# Fitting a helical minibinder to an Arachis gag domain

A surface that mixes oily side chains, lysines and exposed loop backbone poses a chemical problem. A binder must cover the nonpolar parts without stranding polar groups that were content in water. The surface here belonged to a retrotransposon gag domain-containing protein from Arachis, possibly a single domain of it, and the binder had 73 residues.

Target: MAEVPRGVKNSKIVTKFVGEVGESTTEHVARYLVKIGNLANEENLKMKFFPSSLTKNAFTWFSNIRPNSITTWAQLENAFHAQFYRGELNVVVTDLVALKREDGETINDFMIRFKNARSQCYVSLPESEVVKIAIMGLEFYMRQKWLNVHIPDLAHLAERVRQVEILKK

Starting binder: SKLLEDLEDFFDDIEESGESDEEIAKRYARIYLKYLRENPGASEKDKERASNIAENFLGISDEELERIMKEVQ

Predicted complex (target, then binder):
Amino acid sequence: MAEVPRGVKNSKIVTKFVGEVGESTTEHVARYLVKIGNLANEENLKMKFFPSSLTKNAFTWFSNIRPNSITTWAQLENAFHAQFYRGELNVVVTDLVALKREDGETINDFMIRFKNARSQCYVSLPESEVVKIAIMGLEFYMRQKWLNVHIPDLAHLAERVRQVEILKK
Amino acid sequence: SKLLEDLEDFFDDIEESGESDEEIAKRYARIYLKYLRENPGASEKDKERASNIAENFLGISDEELERIMKEVQ
Repeated sequence: MAEVPRGVKNSKIVTKFVGEVGESTTEHVARYLVKIGNLANEENLKMKFFPSSLTKNAFTWFSNIRPNSITTWAQLENAFHAQFYRGELNVVVTDLVALKREDGETINDFMIRFKNARSQCYVSLPESEVVKIAIMGLEFYMRQKWLNVHIPDLAHLAERVRQVEILKK
Repeated sequence: SKLLEDLEDFFDDIEESGESDEEIAKRYARIYLKYLRENPGASEKDKERASNIAENFLGISDEELERIMKEVQ
């Protein structure tokens, strides 16, 4: 059912947004809106309390916003995304789809490379769909083997890959 | 800076306090006034930041802030 205001408790403990590589602006805004609860229905209150979710470089950015340059929550949210969303290591789904096992790369090394790319991808996908994307980067016989198998996450896929390598198929 | 650190704490405090806009403005003014007293050579950049925050997020013009600072002294 509706959670106890977890955002209220988590907000007091949760690390504020710094603006470092790997921090998701979309996830942060979602967490912020959960934290303020019913106040999220008021545009002016969303803007008023947003700075409480920022620290260090992000708070400095906020302190430098020029008067009258941002007058709505939508403008503030867009400015926040524009400033901090451009992390150099952002990986989109098409980048994951493009990953293929290379000649000379072991399947285990491919799995490591794929997991690293996945960890940098902030698009929300069911983990079983992420597994399907990883499988599509493998050789045809591996894809055939797992076409009809439900594999819930990358850890389970990695274990199956290791078993196949041991069996030398 | 020390000012920005104090202002981070300020925003934490007002979110939980339930204070009126008037009480929030007075709290902000006290923090800024204290900073100016403790830092007579305060940089123009820090003063600009204080003005930006007051106007953008508290709805307080420079004139209003000065008036409130006189009231809380």

All structures and effects on binding described here came from computer prediction, and none from laboratory measurement.

At the start, binder helix 1 lay along target Phe49, Pro51 and Phe59, with its acidic residues meeting lysines. Helix 2 contributed a salt bridge, and helix 3 reached target Phe62 and the loop from Ile65 to Asn68. Each mutant was made from and compared with the template, meaning the best design so far.

## The edge of helix 1

Upon the substitution E16D, the complex was predicted to form about as readily. Binder Glu16 had only grazed target Lys12, and the shorter aspartate merely brushed target Val4 and Lys9. Trading one acid for another probably mattered little at so peripheral a position, and the template stayed.

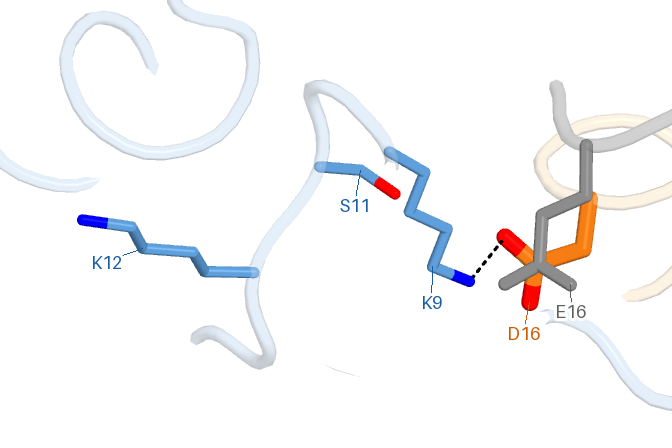
E16D near target Lys9, Ser11 and Lys12, with the old side chain in gray, the new one in orange and target residues in blue. The close-ups each come from a single predicted structure, whose polar contacts are dashed; the discussion ignores those that don't recur across predictions.

## The target loop and the helix 2 contact

Predicted affinity following N56T turned out higher. Binder Asn56, on helix 3, had hydrogen-bonded to the backbone of target Ile65, Arg66 and Asn68, whereas threonine rested against target Ile70. Elsewhere, binder Glu8 gained a salt bridge to target Lys16. Hydrogen bonds must repay the cost of displacing water, so a small, partly nonpolar side chain may have been the better bargain. This mutant became the template.

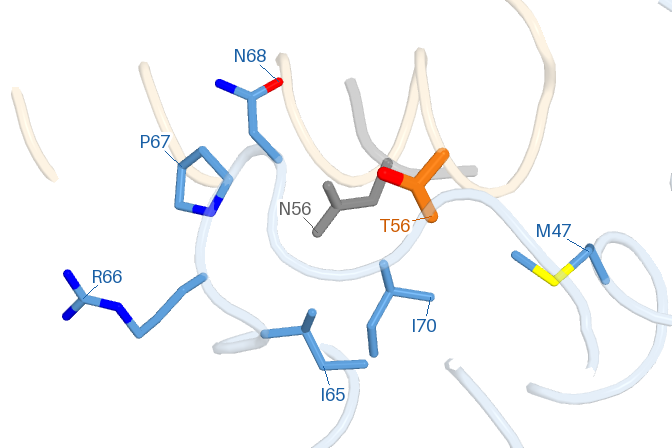
N56T beside target Ile65, Arg66, Asn68 and Ile70.

Together, D21N and R49Q left the binder's modelled hold on the target tighter. On helix 2, Asn21 replaced the aspartate's salt bridge to target Lys48 with a hydrogen bond and also touched target Glu3. On helix 3, Arg49 had lain against target Ser63 and hydrogen-bonded to Asn64, while glutamine bonded to the backbone of target Ser63 and Ile65. Neutral amides can both donate and accept hydrogen bonds, which may have suited these sites. Neither substitution could be credited alone, and both were carried forward.

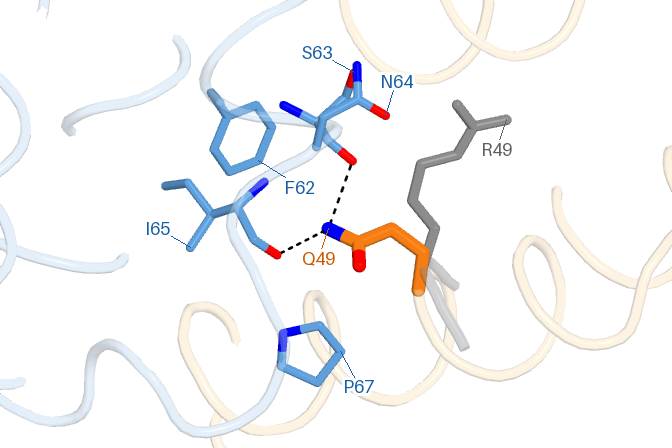
R49Q with target Ser63, Asn64, Ile65 and Pro67.

Carrying T56F, the binder was expected to attach far less firmly. The ring kept threonine's contact with target Ile70 and added Met47 and Ile65, but binder Ile14 and Glu48 lost their contacts with target Lys48 and Pro67, respectively. The extra bulk may have shifted the whole binder, so Thr56 was retained.

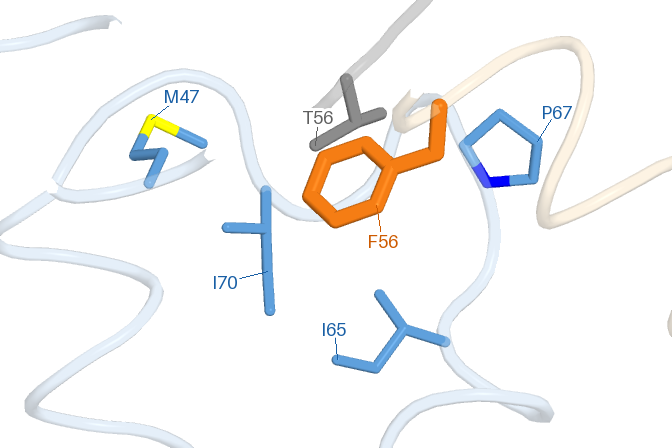
T56F among target Met47, Ile65, Pro67 and Ile70.

## Along helix 1

E15P against the template was a tie in predicted binding. Binder Glu15 had formed a salt bridge with target Lys35 and a hydrogen bond with Ser52. Proline made neither, lying instead against target Ile13, Phe49 and Ser52. Since even a residue that strains helices was tolerated, the glutamate's polar bonds seemed to be worth little. The template was unchanged.

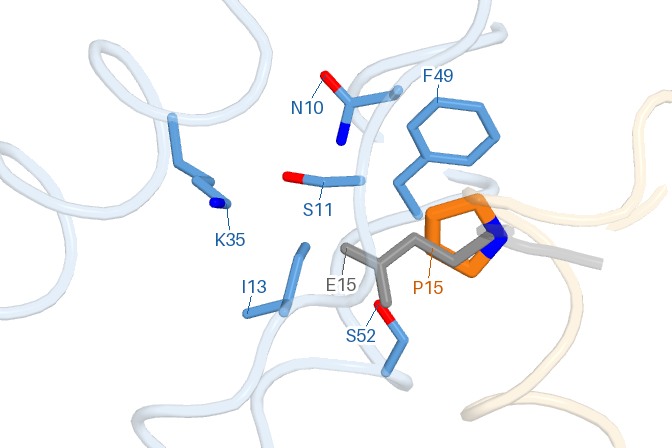
E15P near target Ile13, Lys35, Phe49 and Ser52.

When L4T was made, computed binding stayed about level. Threonine touched target Phe59, as binder Leu4 had, so a smaller side chain apparently sufficed near the start of helix 1. Leucine remained in the template.

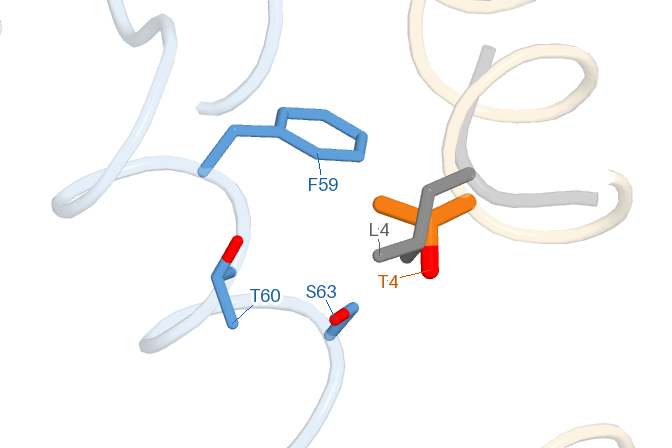
L4T beside target Phe59, Thr60 and Ser63.

Upon L4M and E16W together, the complex was predicted to form far less readily. Binder Leu4 had rested on target Phe59, while Glu16 had no stable partner. The mutant could not be placed on the target with confidence, so there were no new contacts to explain the loss or divide the blame. Both substitutions were dropped.

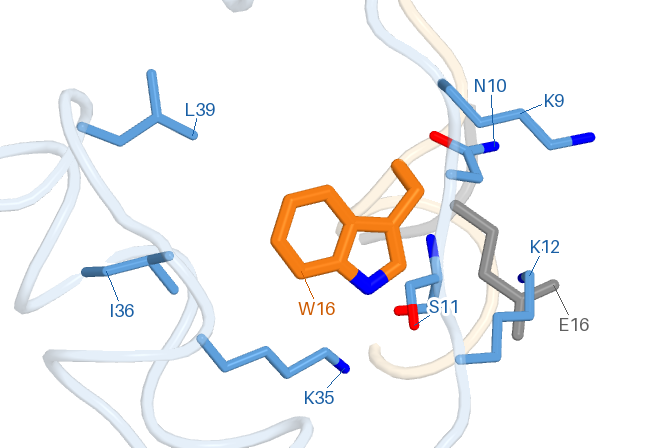
E16W near target Lys9, Asn10, Ser11 and Lys12.

## Helix 3 at the end of the target helix

Predicted affinity following Q49D turned out much lower. Binder Gln49 had hydrogen-bonded to the backbone of target Ser63 and Ile65, and the aspartate mutant gave no reliable binding geometry. Aspartate is shorter and its side chain cannot donate a hydrogen bond, so it may have faced backbone carbonyls with only a negative charge to offer. Glutamine stayed.

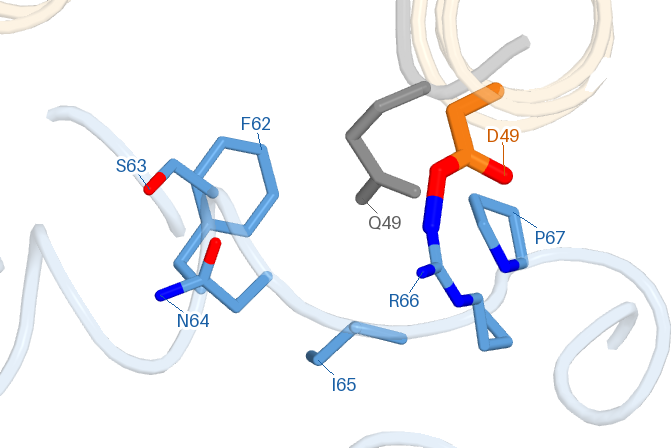
Q49D near target Ser63, Asn64 and Ile65.

The pair Q49Y and I53D left the modelled hold far looser. It removed both the glutamine's backbone bonds and the contact of binder Ile53 with target Phe62, and no trustworthy arrangement emerged. A bulky ring at the loop or a charge against Phe62 could each have been responsible. Neither substitution was kept.

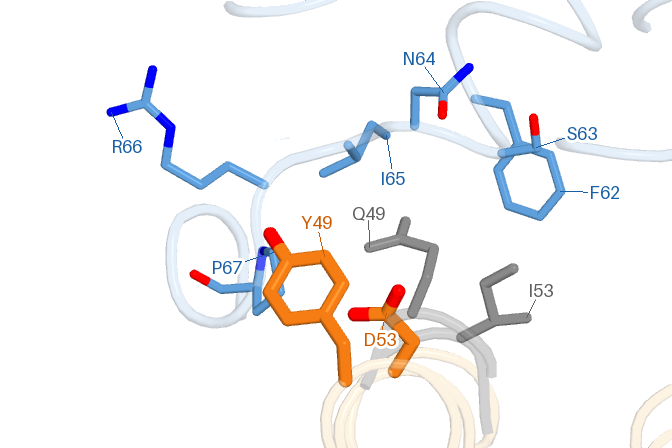
Q49Y and I53D, overlaid on the template's pose, with target Phe62, Ser63 and Ile65.

## The start of helix 1

Carrying L4M alone, the binder was expected to attach less firmly. Methionine touched target Ser63 instead of Phe59, and binder Asn21 lost contact with target Glu3. Leucine and threonine, both branched, had stayed on Phe59, so the long, flexible chain may have been poorer at holding that position. Leu4 was retained. The loss was milder than with L4M and E16W together, suggesting that tryptophan had added a cost of its own.

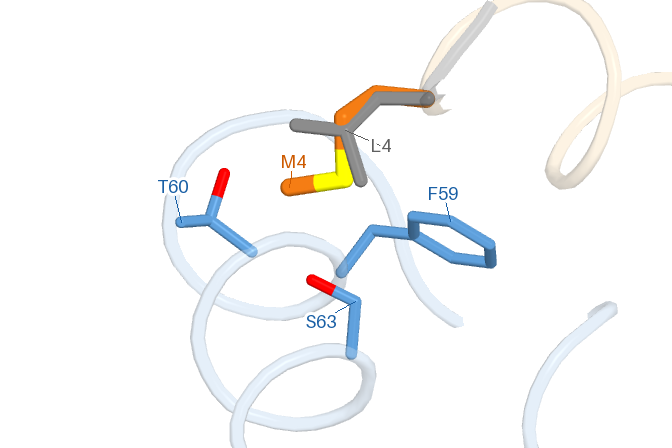
L4M with target Phe59, Thr60 and Ser63.

## The two flanks of the interface

N52F against the template gave the predicted advantage to the mutant. Binder Asn52, on helix 3, had hydrogen-bonded to the backbone of target Ile65 and touched Pro67. Phenylalanine spread across target Ile65, Pro67 and Asn68. Aromatic rings stack well on proline, and this cover probably outweighed the lost bond. The mutant became the template.

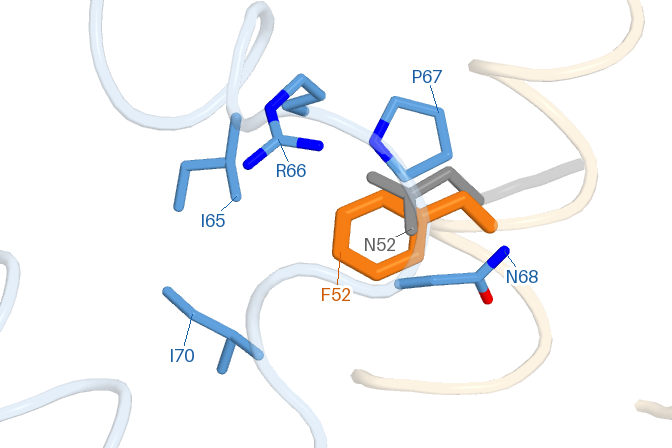
N52F against target Ile65, Pro67 and Asn68.

When E15F was made on helix 1, computed binding went up. In the template, binder Glu15 had lain against target Asn10, Ile13, Phe49 and Ser52. The ring left Ser52 but kept the others and reached target Ser11, Lys35 and Ile36, while its backbone hydrogen-bonded to Asn10. This largely nonpolar recess apparently rewarded a side chain big enough to fill it, which proline had not been. Phe15 was carried forward.

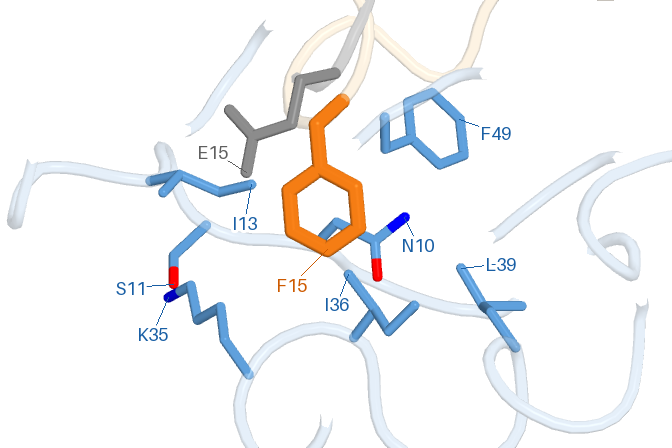
E15F among target Asn10, Ile13, Lys35, Ile36 and Phe49.

## The middle of the interface

Upon F57D, the complex was predicted to form far less readily. Binder Phe57, on helix 3, had nestled among target Met47, Pro51, Phe62 and Leu76, and with aspartate the binder found no dependable position. The substitution probably both emptied a hydrophobic pocket and presented it with an unpaired charge. Phe57 stayed.

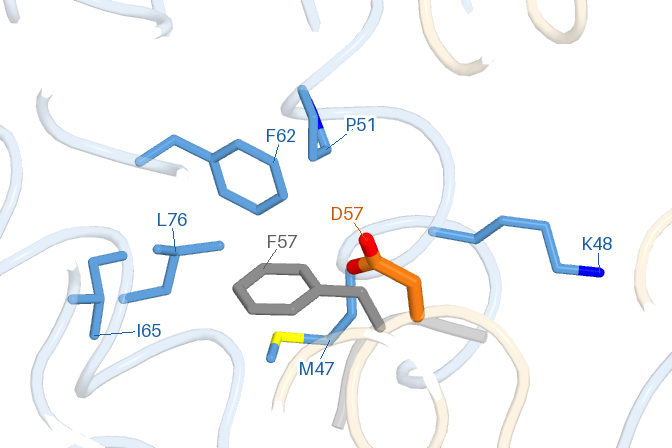
F57D, overlaid on the template's pose, with target Met47, Pro51, Phe62 and Leu76.

Predicted affinity following I14F turned out lower. On helix 1, the ring touched target Lys48 and Phe49 just as isoleucine had. Binder Phe15 gained target Leu39, but it and Glu16 slipped off target Ser11, and binder Asn21 lost a backbone hydrogen bond to target Glu3. The added bulk seemed to disturb its neighbors without finding a new partner, so Ile14 was kept.

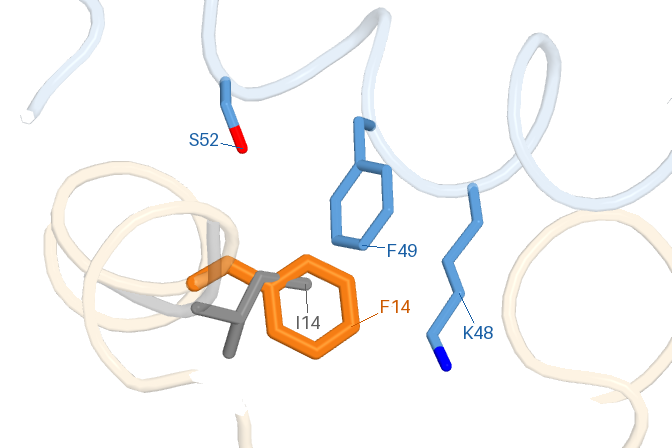
I14F beside target Lys48, Phe49 and Ser52.

F11Y left the modelled hold about as it was. Like binder Phe11, tyrosine lay against target Pro51, Phe59 and Phe62 and kept a backbone hydrogen bond to Ser52. The shared ring presumably did the work, with the hydroxyl merely tolerated, and the template stood.

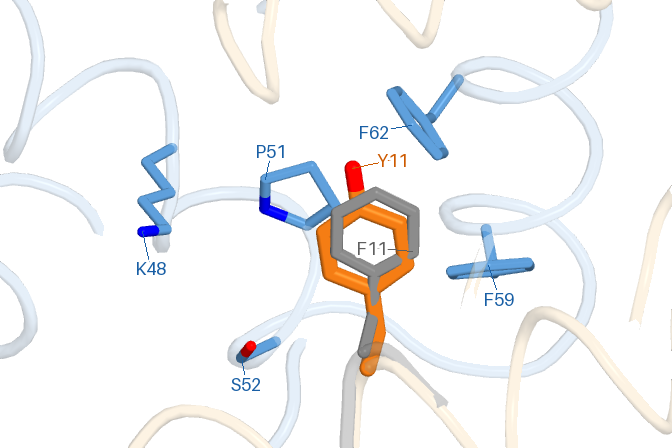
F11Y among target Pro51, Ser52, Phe59 and Phe62.

## The whole interface

The best design combined E15F, D21N, R49Q, N52F and N56T. It was predicted to bind far better than the starting binder, with a confidently modelled interface.

Final binder: SKLLEDLEDFFDDIFESGESNEEIAKRYARIYLKYLRENPGASEKDKEQASFIAETFLGISDEELERIMKEVQ

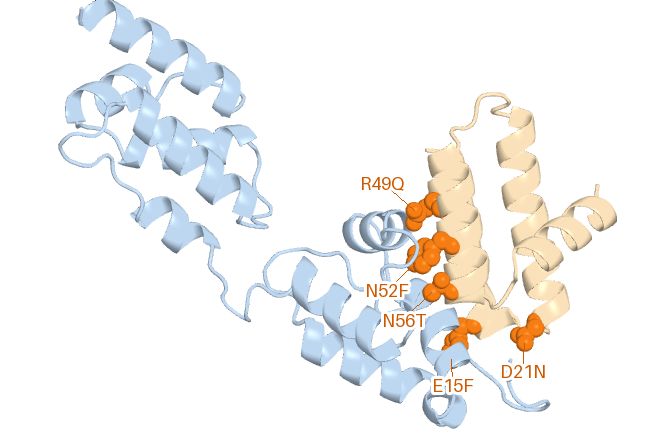
The final complex, with the target in pale blue, the binder in pale orange and the side chains that differ from the start as orange spheres.

The predictions favored aromatic rings at the binder positions that carried the interface: 57 in the target's Met47, Pro51, Phe62 and Leu76 pocket, 11 between target Pro51 and Phe59, 15 by target Ile13, Ile36 and Phe49, and 52 over target Pro67. Around these, they favored moderate size at binder positions 4 and 14 and a small residue at 56, although Thr56 had no steady target contact in the final model. Binder Ile53 lay on target Phe62, and the amides Asn21 and Gln49, favored as a pair, hydrogen-bonded to target Lys48 and the loop backbone, respectively.

The predictions argued against aspartate at binder positions 49 and 57, phenylalanine at 14 and 56, and methionine at 4. With less certainty about the individual culprits, they also disfavored Trp16 and the Tyr49 and Asp53 combination.